We start with a nanobody of 123 residues, which sits with all three CDR loops and a little of its framework against an RNA-binding S4 domain-containing protein from Sphingobium. Every structure and outcome here is computed by a structure prediction model rather than measured, so real binding may differ.

The target sequence is: MADSAPAGNHGPSLRIDKFLWFARLAKSRSMAQKMAEDGHIRLNGRRIERAHSPVRAGDLITFPHPSGVRVVRVVQLPGRRGPAPEAQTCYEELKLGN

The starting nanobody is: QVQLQESGGGLVQPGGSLRLSCAASGFTISDYFMNWVRQAPGEGREWVSSIDGDSGATYYADSVKGRFTIARDNVKNTLYLLMDSLKSDDTAVYYCARIVITKSERRAWLESWGQGTQVTVSS

Predicted starting complex, target first:
């Protein structure tokens, strides 16, 4: 029987700066820290200003990228900055406007 | 009730300029990422520009960088798009929209489309 809890504050978490760095959504951890601290990131629709804000599977992260504003859904939390194919398994990009 | 009303479009020659406006009601634009998107005949929607209504941070598609400027006036609850150096490829209906997040359903989309405003760039 597969029972899953609703989305929320339950379960394991990862700091948003590490998540962005490990998932290859930021080129460096210091860039990820700066994006968060400068208020460029929204987590589940709310703007955050702390690089240690917790991220969990199912969360939606909105952030700037050279190709536009991107929204990703967290699929799983990476334990390291691995190769790009591994990093891509950690999130699903949500297309806006299409 | 959420409403967005776009205006300011028109016919302009290449190299020309236009200023689009989007009057919002039923929500406060400072709470959202606000967006301009456009749709050319026979094409899908293309993201043009975004502004974080709270911080004022701006973002642009590569195709419009340096030519378009997004702005907002939180007192008037109005979004703007200043378009310079217009090209024929900019011909489209332009819409403003907000990004909606539903955490419980883990979804995001652009919502609250108005009628749009036509921009036509022709020689």
């Amino acid at each position: 029987m597969a029972d899953s809890a609703p989305a929320g504050n339950h379960g394991p978490s990862l700091r948003i700066d590490k998540f962005l760095w490990f998932a290859r959504l930021a080129k460096s951890r210091s860039m990820a820290q700066k994006m968060a601290e400068d208020g460029h990131i929204r987590l589940n629709g709310r703007r955050i200003e702390r690089a240690h804000s917790p991220v969990r599977a199912g969360d939606l992260i909105t952030f700037p990228h050279p190709s536009g504003v991107r929204v990703v859904r967290v699929v799983q939390l990476p334990g390291r900055r691995g190769p790009a194919p591994e990093a891509q398994t950690c999130y699903e990009e949500l297309k806006l406007g299409n | 009730q959420v409403q967005l009303q776009e205006s300011g479009g028109g016919l302009v020659q290449p190299g020309g300029s236009l200023r689009l406006s989007c009057a919002a009601s039923g929500f406060t634009i400072s709470d959202y990422f606000m967006n301009w998107v456009r749709q050319a005949p026979g094409e899908g929607r293309e993201w043009v520009s975004s502004i974080d209504g709270d911080s004022g941070a701006t973002y642009y598609a590569d195709s419009v960088k340096g030519r378009f400027t997004i702005a907002r006036d939180n007192v008037k609850n109005t979004l703007y798009l200043l378009m310079d150096s217009l090209k024929s490829d900019d011909t489209a209906v332009y819409y403003c929209a907000r990004i909606v997040i539903t955490k419980s359903e883990r979804r995001a989309w652009l919502e609250s489309w108005g009628q749009g405003t036509q921009v036509t760039v022709s020689s």

Residues are numbered sequentially along each chain, not by an antibody scheme. On the polar side of the interface, the binder's Asp52 and Asp54 form salt bridges with target Arg42 and Arg47, respectively. Its Asp31 makes a backbone hydrogen bond to Arg42, and its Tyr59 a hydrogen bond to target His40. Binder Phe33 rests on target Arg42 and Thr62, and framework Trp47 on target Ser67 and Gly68. CDR3 covers a more hydrophobic patch of the target that includes Leu60, Val71 and Leu96. Each step makes a replacement in the parent sequence, meaning the best design so far, and is compared with it.

The first step, R107I in CDR3, comes out behind in the prediction. Arg107 only grazes target Leu60 and Leu94, yet with isoleucine the model cannot place the binder reliably. Such light contacts do not explain the loss.

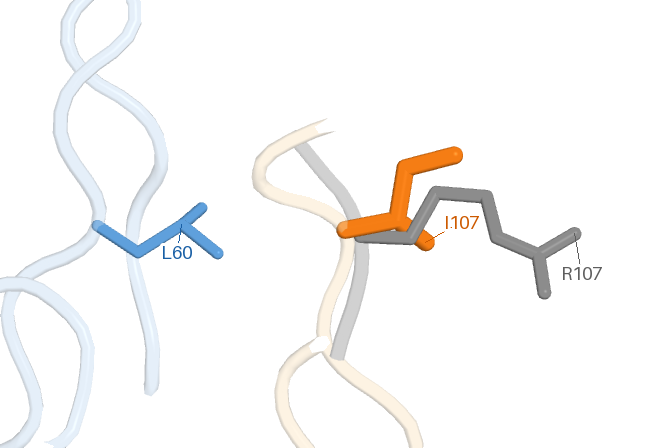
R107I beside target Leu60, with the old side chain in gray, the new one in orange and the target in blue. Here and below, any dashes link polar atoms that lie close in one sampled model; a bond that most other predictions lack is treated as absent in the text.

K103V, also in CDR3, is expected to give a stronger binder. Valine lies against target Asn44 just as lysine does, while binder Ile101 loses its packing with target Asn44 and Gly45. The contacts offer no clear reason for the gain, though a short, branched side chain may make the same contact with less flexibility to give up. Val103 joins the parent sequence.

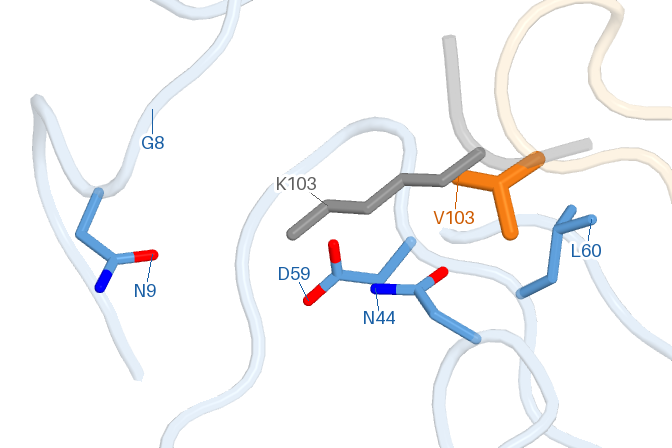
K103V with target Asn44, Asp59 and Leu60.

With R106N, the design falls behind in the prediction. Arg106 of CDR3 presses against target Arg73, bringing two positive charges together. Asparagine would remove that repulsion, but no dependable complex emerges. Perhaps the packing of the long side chain is worth more than its charge costs.

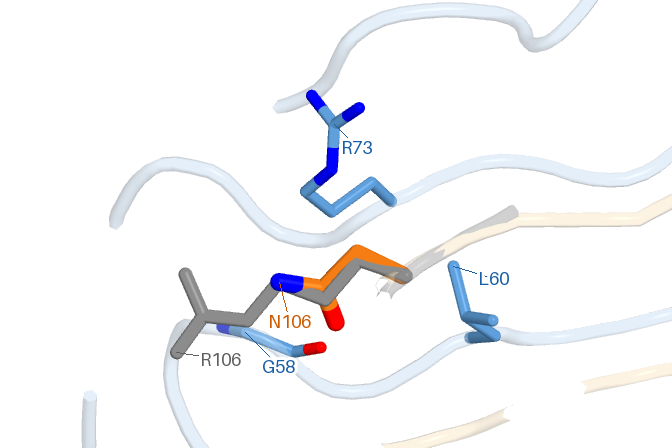
R106N near target Gly58, Leu60 and Arg73.

In CDR1, S30D comes out about level with the parent sequence. Ser30 has only a glancing contact with target Arg42, whereas Asp30 makes a backbone hydrogen bond to it. The added negative charge forms no salt bridge, which may be why it brings no clear benefit. Serine stays.

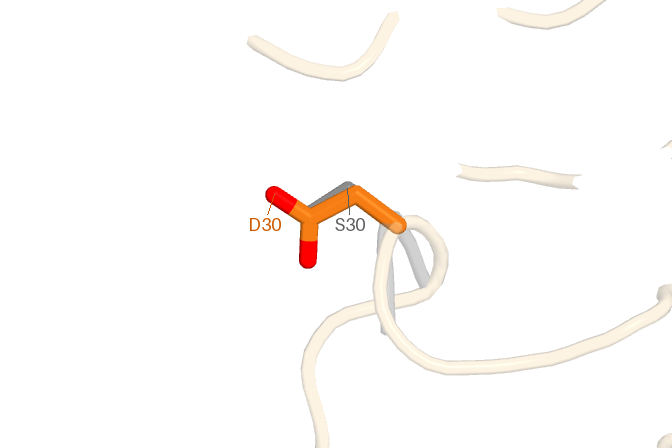
S30D, with no target residue close enough to be drawn.

Y59H, in CDR2, yields what is expected to be a weaker binder. Tyr59 hydrogen-bonds to target His40 and leans on target Pro64. With histidine the binding geometry is uncertain; the smaller ring may be unable to keep those contacts or find a substitute.

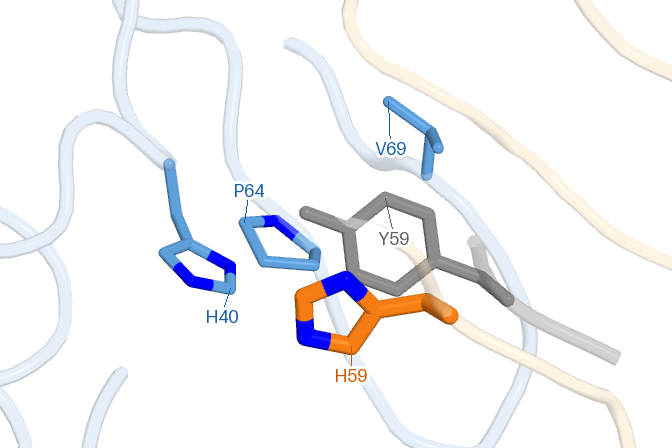
Y59H alongside target His40, Pro64 and Val69.

Back in CDR3, V103G comes out behind in the prediction. Valine supplies packing against target Asn44, and the glycine variant has no convincing fit. Since both lysine and valine make that contact, the position probably benefits from having a side chain. Glycine may also loosen the loop.

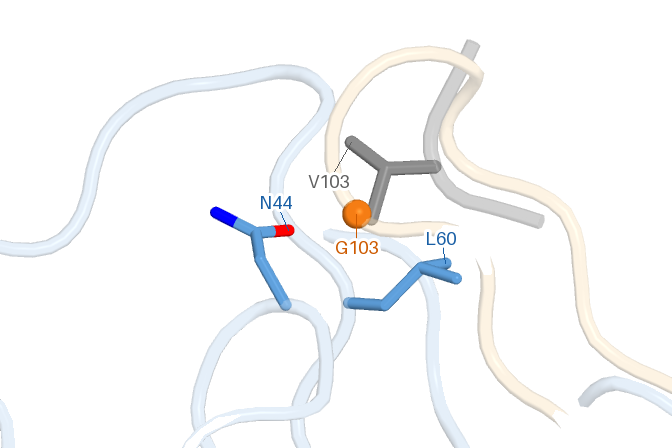
V103G next to target Asn44 and Leu60.

The next replacement, I99Y, is expected to make a much weaker binder. Ile99 of CDR3 nestles against target Val69 and Leu96, an aliphatic side chain meeting its own kind. The model finds no trustworthy arrangement with tyrosine, whose ring and hydroxyl are plausibly too bulky and polar for this spot.

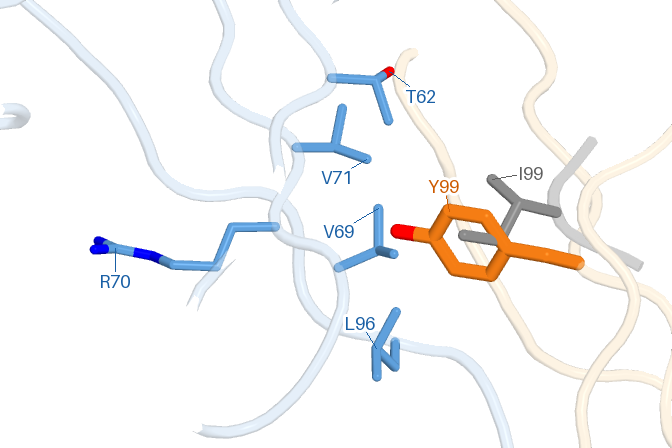
I99Y among target Thr62, Val69, Val71 and Leu96.

D31N leaves the prediction essentially unchanged. Asp31 in CDR1 has a backbone hydrogen bond to target Arg42, while Asn31 merely brushes that residue. Neither this bond nor the negative charge seems to contribute much, and the parent sequence keeps aspartate.

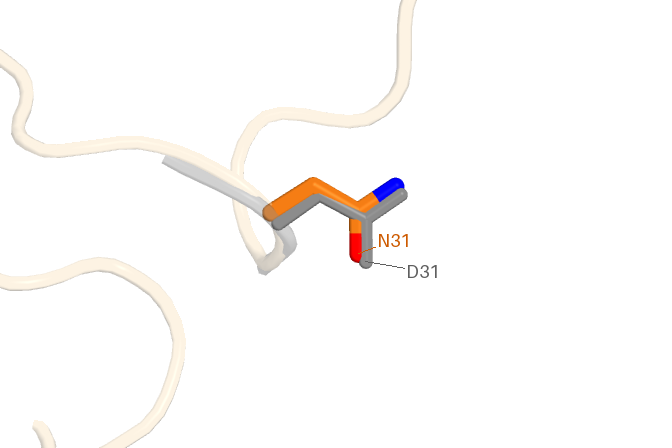
D31N, shown without target residues because none is near enough.

D54S puts the design behind in the prediction. Asp54 in CDR2 forms the salt bridge with target Arg47, which neutral serine cannot do. The variant's placement is unreliable, suggesting that this charge pair helps anchor the loop.

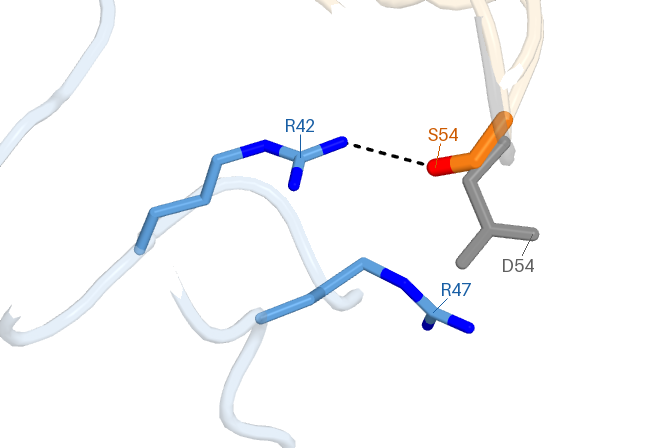
D54S with target Arg42 and Arg47.

At the same position, D54K comes out far behind in the prediction. Again the salt bridge is impossible and the complex is poorly defined, but lysine would also bring a positive charge toward target Arg47. Together, the two replacements suggest that removing the negative charge is costly and reversing it costlier still.

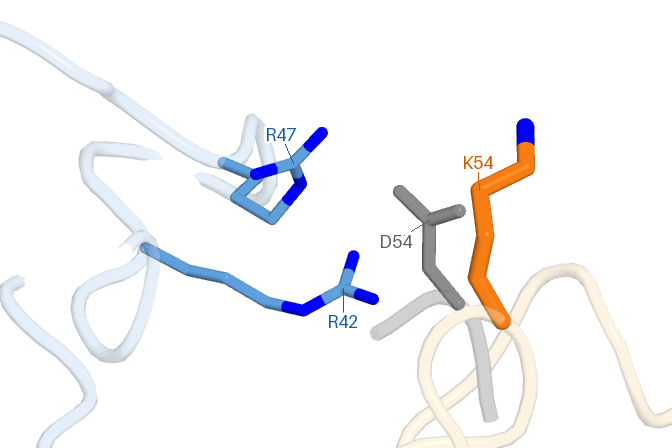
D54K near target Arg42 and Arg47.

With I101F, we expect a far weaker binder. In the parent sequence, Ile101 of CDR3 sits against Leu60, on a target strand. Phenylalanine is hydrophobic too, yet the model cannot settle on how this variant binds. Shape is the likely issue, since a broad, flat ring needs different space from a branched chain.

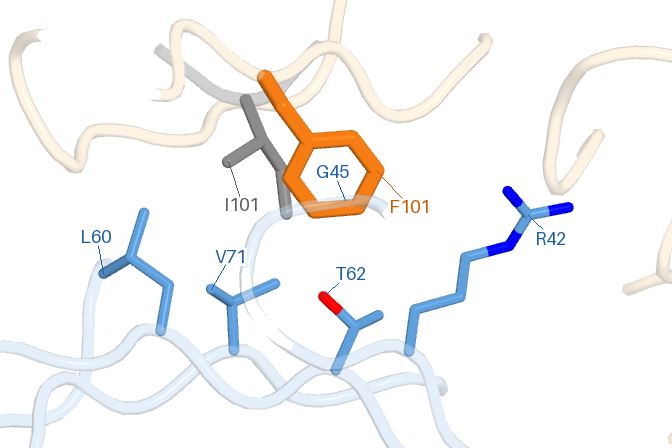
I101F amid target Gly45, Leu60, Thr62 and Val71.

A108S trails the parent sequence in the prediction. The methyl group of Ala108 in CDR3 meets target Val71, and with serine the fit becomes doubtful. A hydroxyl on this nonpolar patch may have to shed water without gaining a hydrogen bond in return.

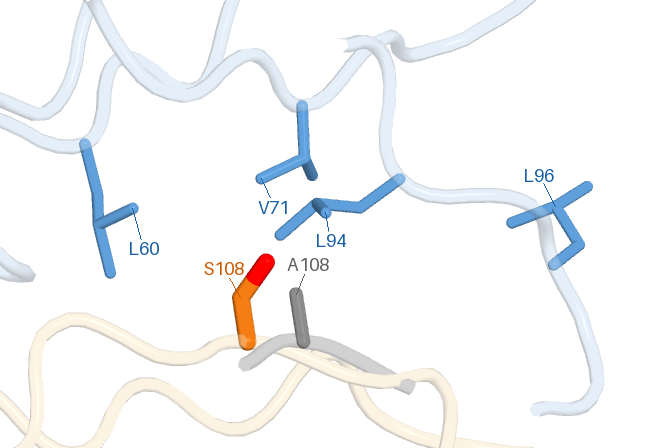
A108S with target Leu60, Val71, Leu94 and Leu96.

F33W, in CDR1, comes out far ahead in the prediction. Phe33 contacts target Arg42, Thr62 and Val69. Tryptophan keeps Thr62 and Val69 and trades Arg42 for target His40 and Pro64. Elsewhere, binder Ser30 gains a backbone hydrogen bond to Arg42, and binder Ile101 recovers its packing with target Asn44 and Gly45. The larger ring seems to fill this surface better and may help seat the neighbouring loops. Trp33 is carried forward.

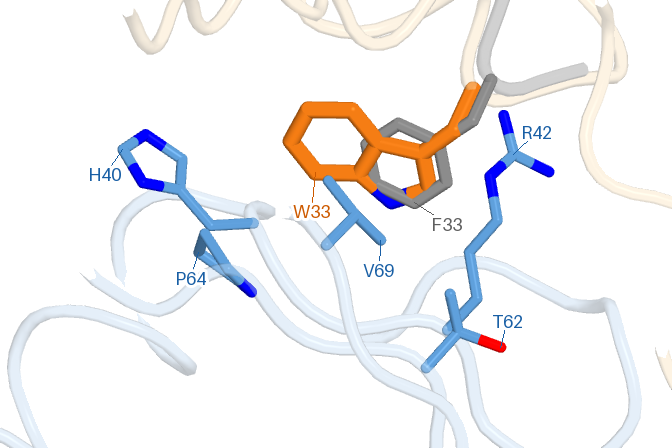
F33W among target His40, Arg42, Thr62, Pro64 and Val69.

On this new parent sequence, Y59N is expected to produce a much stronger binder. Tyr59 hydrogen-bonds to target His40 and rests against both it and Pro64. Asparagine exchanges those contacts for a hydrogen bond to the backbone of target His65. Because histidine fares worse than tyrosine here, the amide's geometry is a likelier explanation than smaller size alone, although the histidine variant has Phe33 rather than Trp33. Asn59 enters the parent sequence.

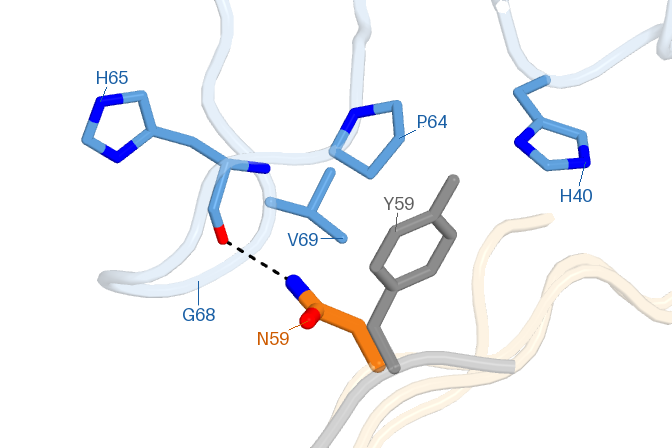
Y59N beside target His40, Pro64 and His65.

S55Q lands behind in the prediction. Ser55 of CDR2 hydrogen-bonds to the backbone of target Gly39 and touches target Arg47. Glutamine moves the hydrogen bond to the backbone of target Asp38 and lies along Asp38, Gly39 and Arg47. Broader contact does not account for a loss, though holding a longer, flexible side chain in place may carry a cost.

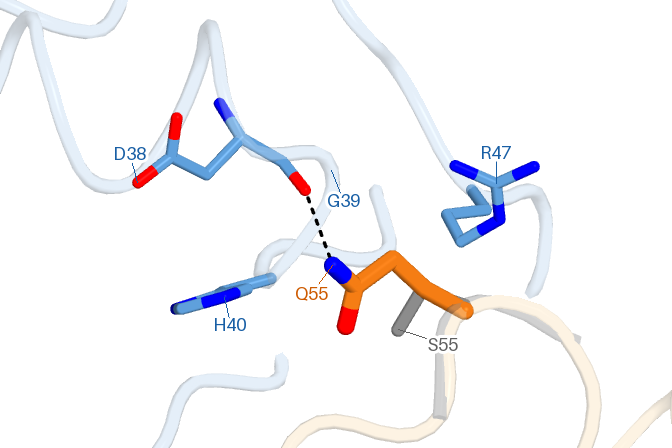
S55Q with target Asp38, Gly39, His40 and Arg47.

R106Y is expected to bind about as well as the parent sequence. Tyrosine keeps the packing against target Arg73, removes the charge repulsion and adds contact with target Gly58. Set beside the asparagine result, this suggests that size matters more than charge here. Arg106 remains.

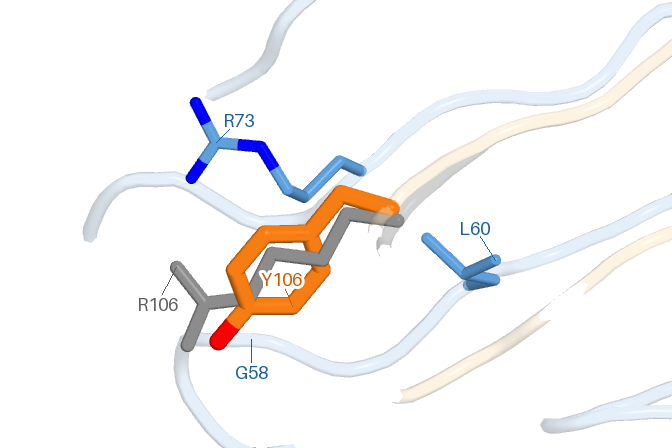
R106Y alongside target Gly58, Leu60 and Arg73.

The best design overall is therefore F33W+Y59N+K103V. It comes out far ahead of the starting nanobody in the prediction, and its interface is modelled with confidence.

Its sequence is: QVQLQESGGGLVQPGGSLRLSCAASGFTISDYWMNWVRQAPGEGREWVSSIDGDSGATNYADSVKGRFTIARDNVKNTLYLLMDSLKSDDTAVYYCARIVITVSERRAWLESWGQGTQVTVSS

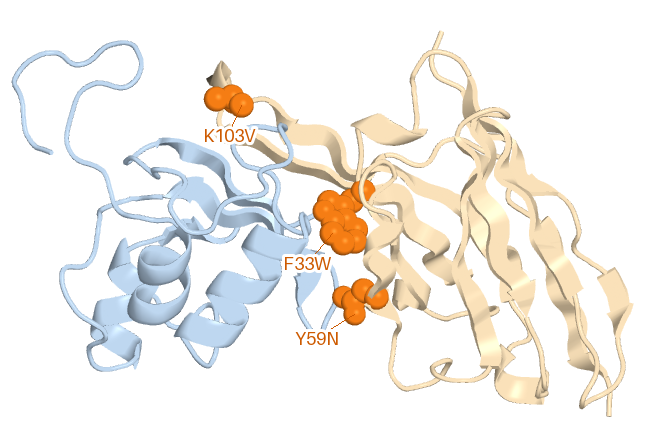
The whole final complex, with the target in pale blue, the binder in pale orange and the side chains of F33W+Y59N+K103V as orange spheres.

So what does this target want from a binder? The predictions favor a large aromatic side chain at binder position 33, where tryptophan covers target Thr62, Pro64 and Val69, together with asparagine at position 59 to reach the backbone of target His65. They favor a negative charge at position 54, facing target Arg47, and serine over glutamine at position 55. Binder Asp52 pairs with target Arg42, and binder Trp47 and Leu110 add packing, though none of these is tested by replacement.

In CDR3, the predictions favor compact aliphatic side chains: Ile99, Ile101 and Ala108 against the target patch of Leu60, Val69, Val71, Leu94 and Leu96, and Val103 against target Asn44. Binder position 106 accepts a large side chain, either arginine or tyrosine, and position 107 does better with arginine than isoleucine. The changes to avoid in the binder are aromatic rings at 99 or 101, a hydroxyl at 108, glycine at 103, a short amide at 106, histidine at 59, and removing or, worse, reversing the negative charge at 54.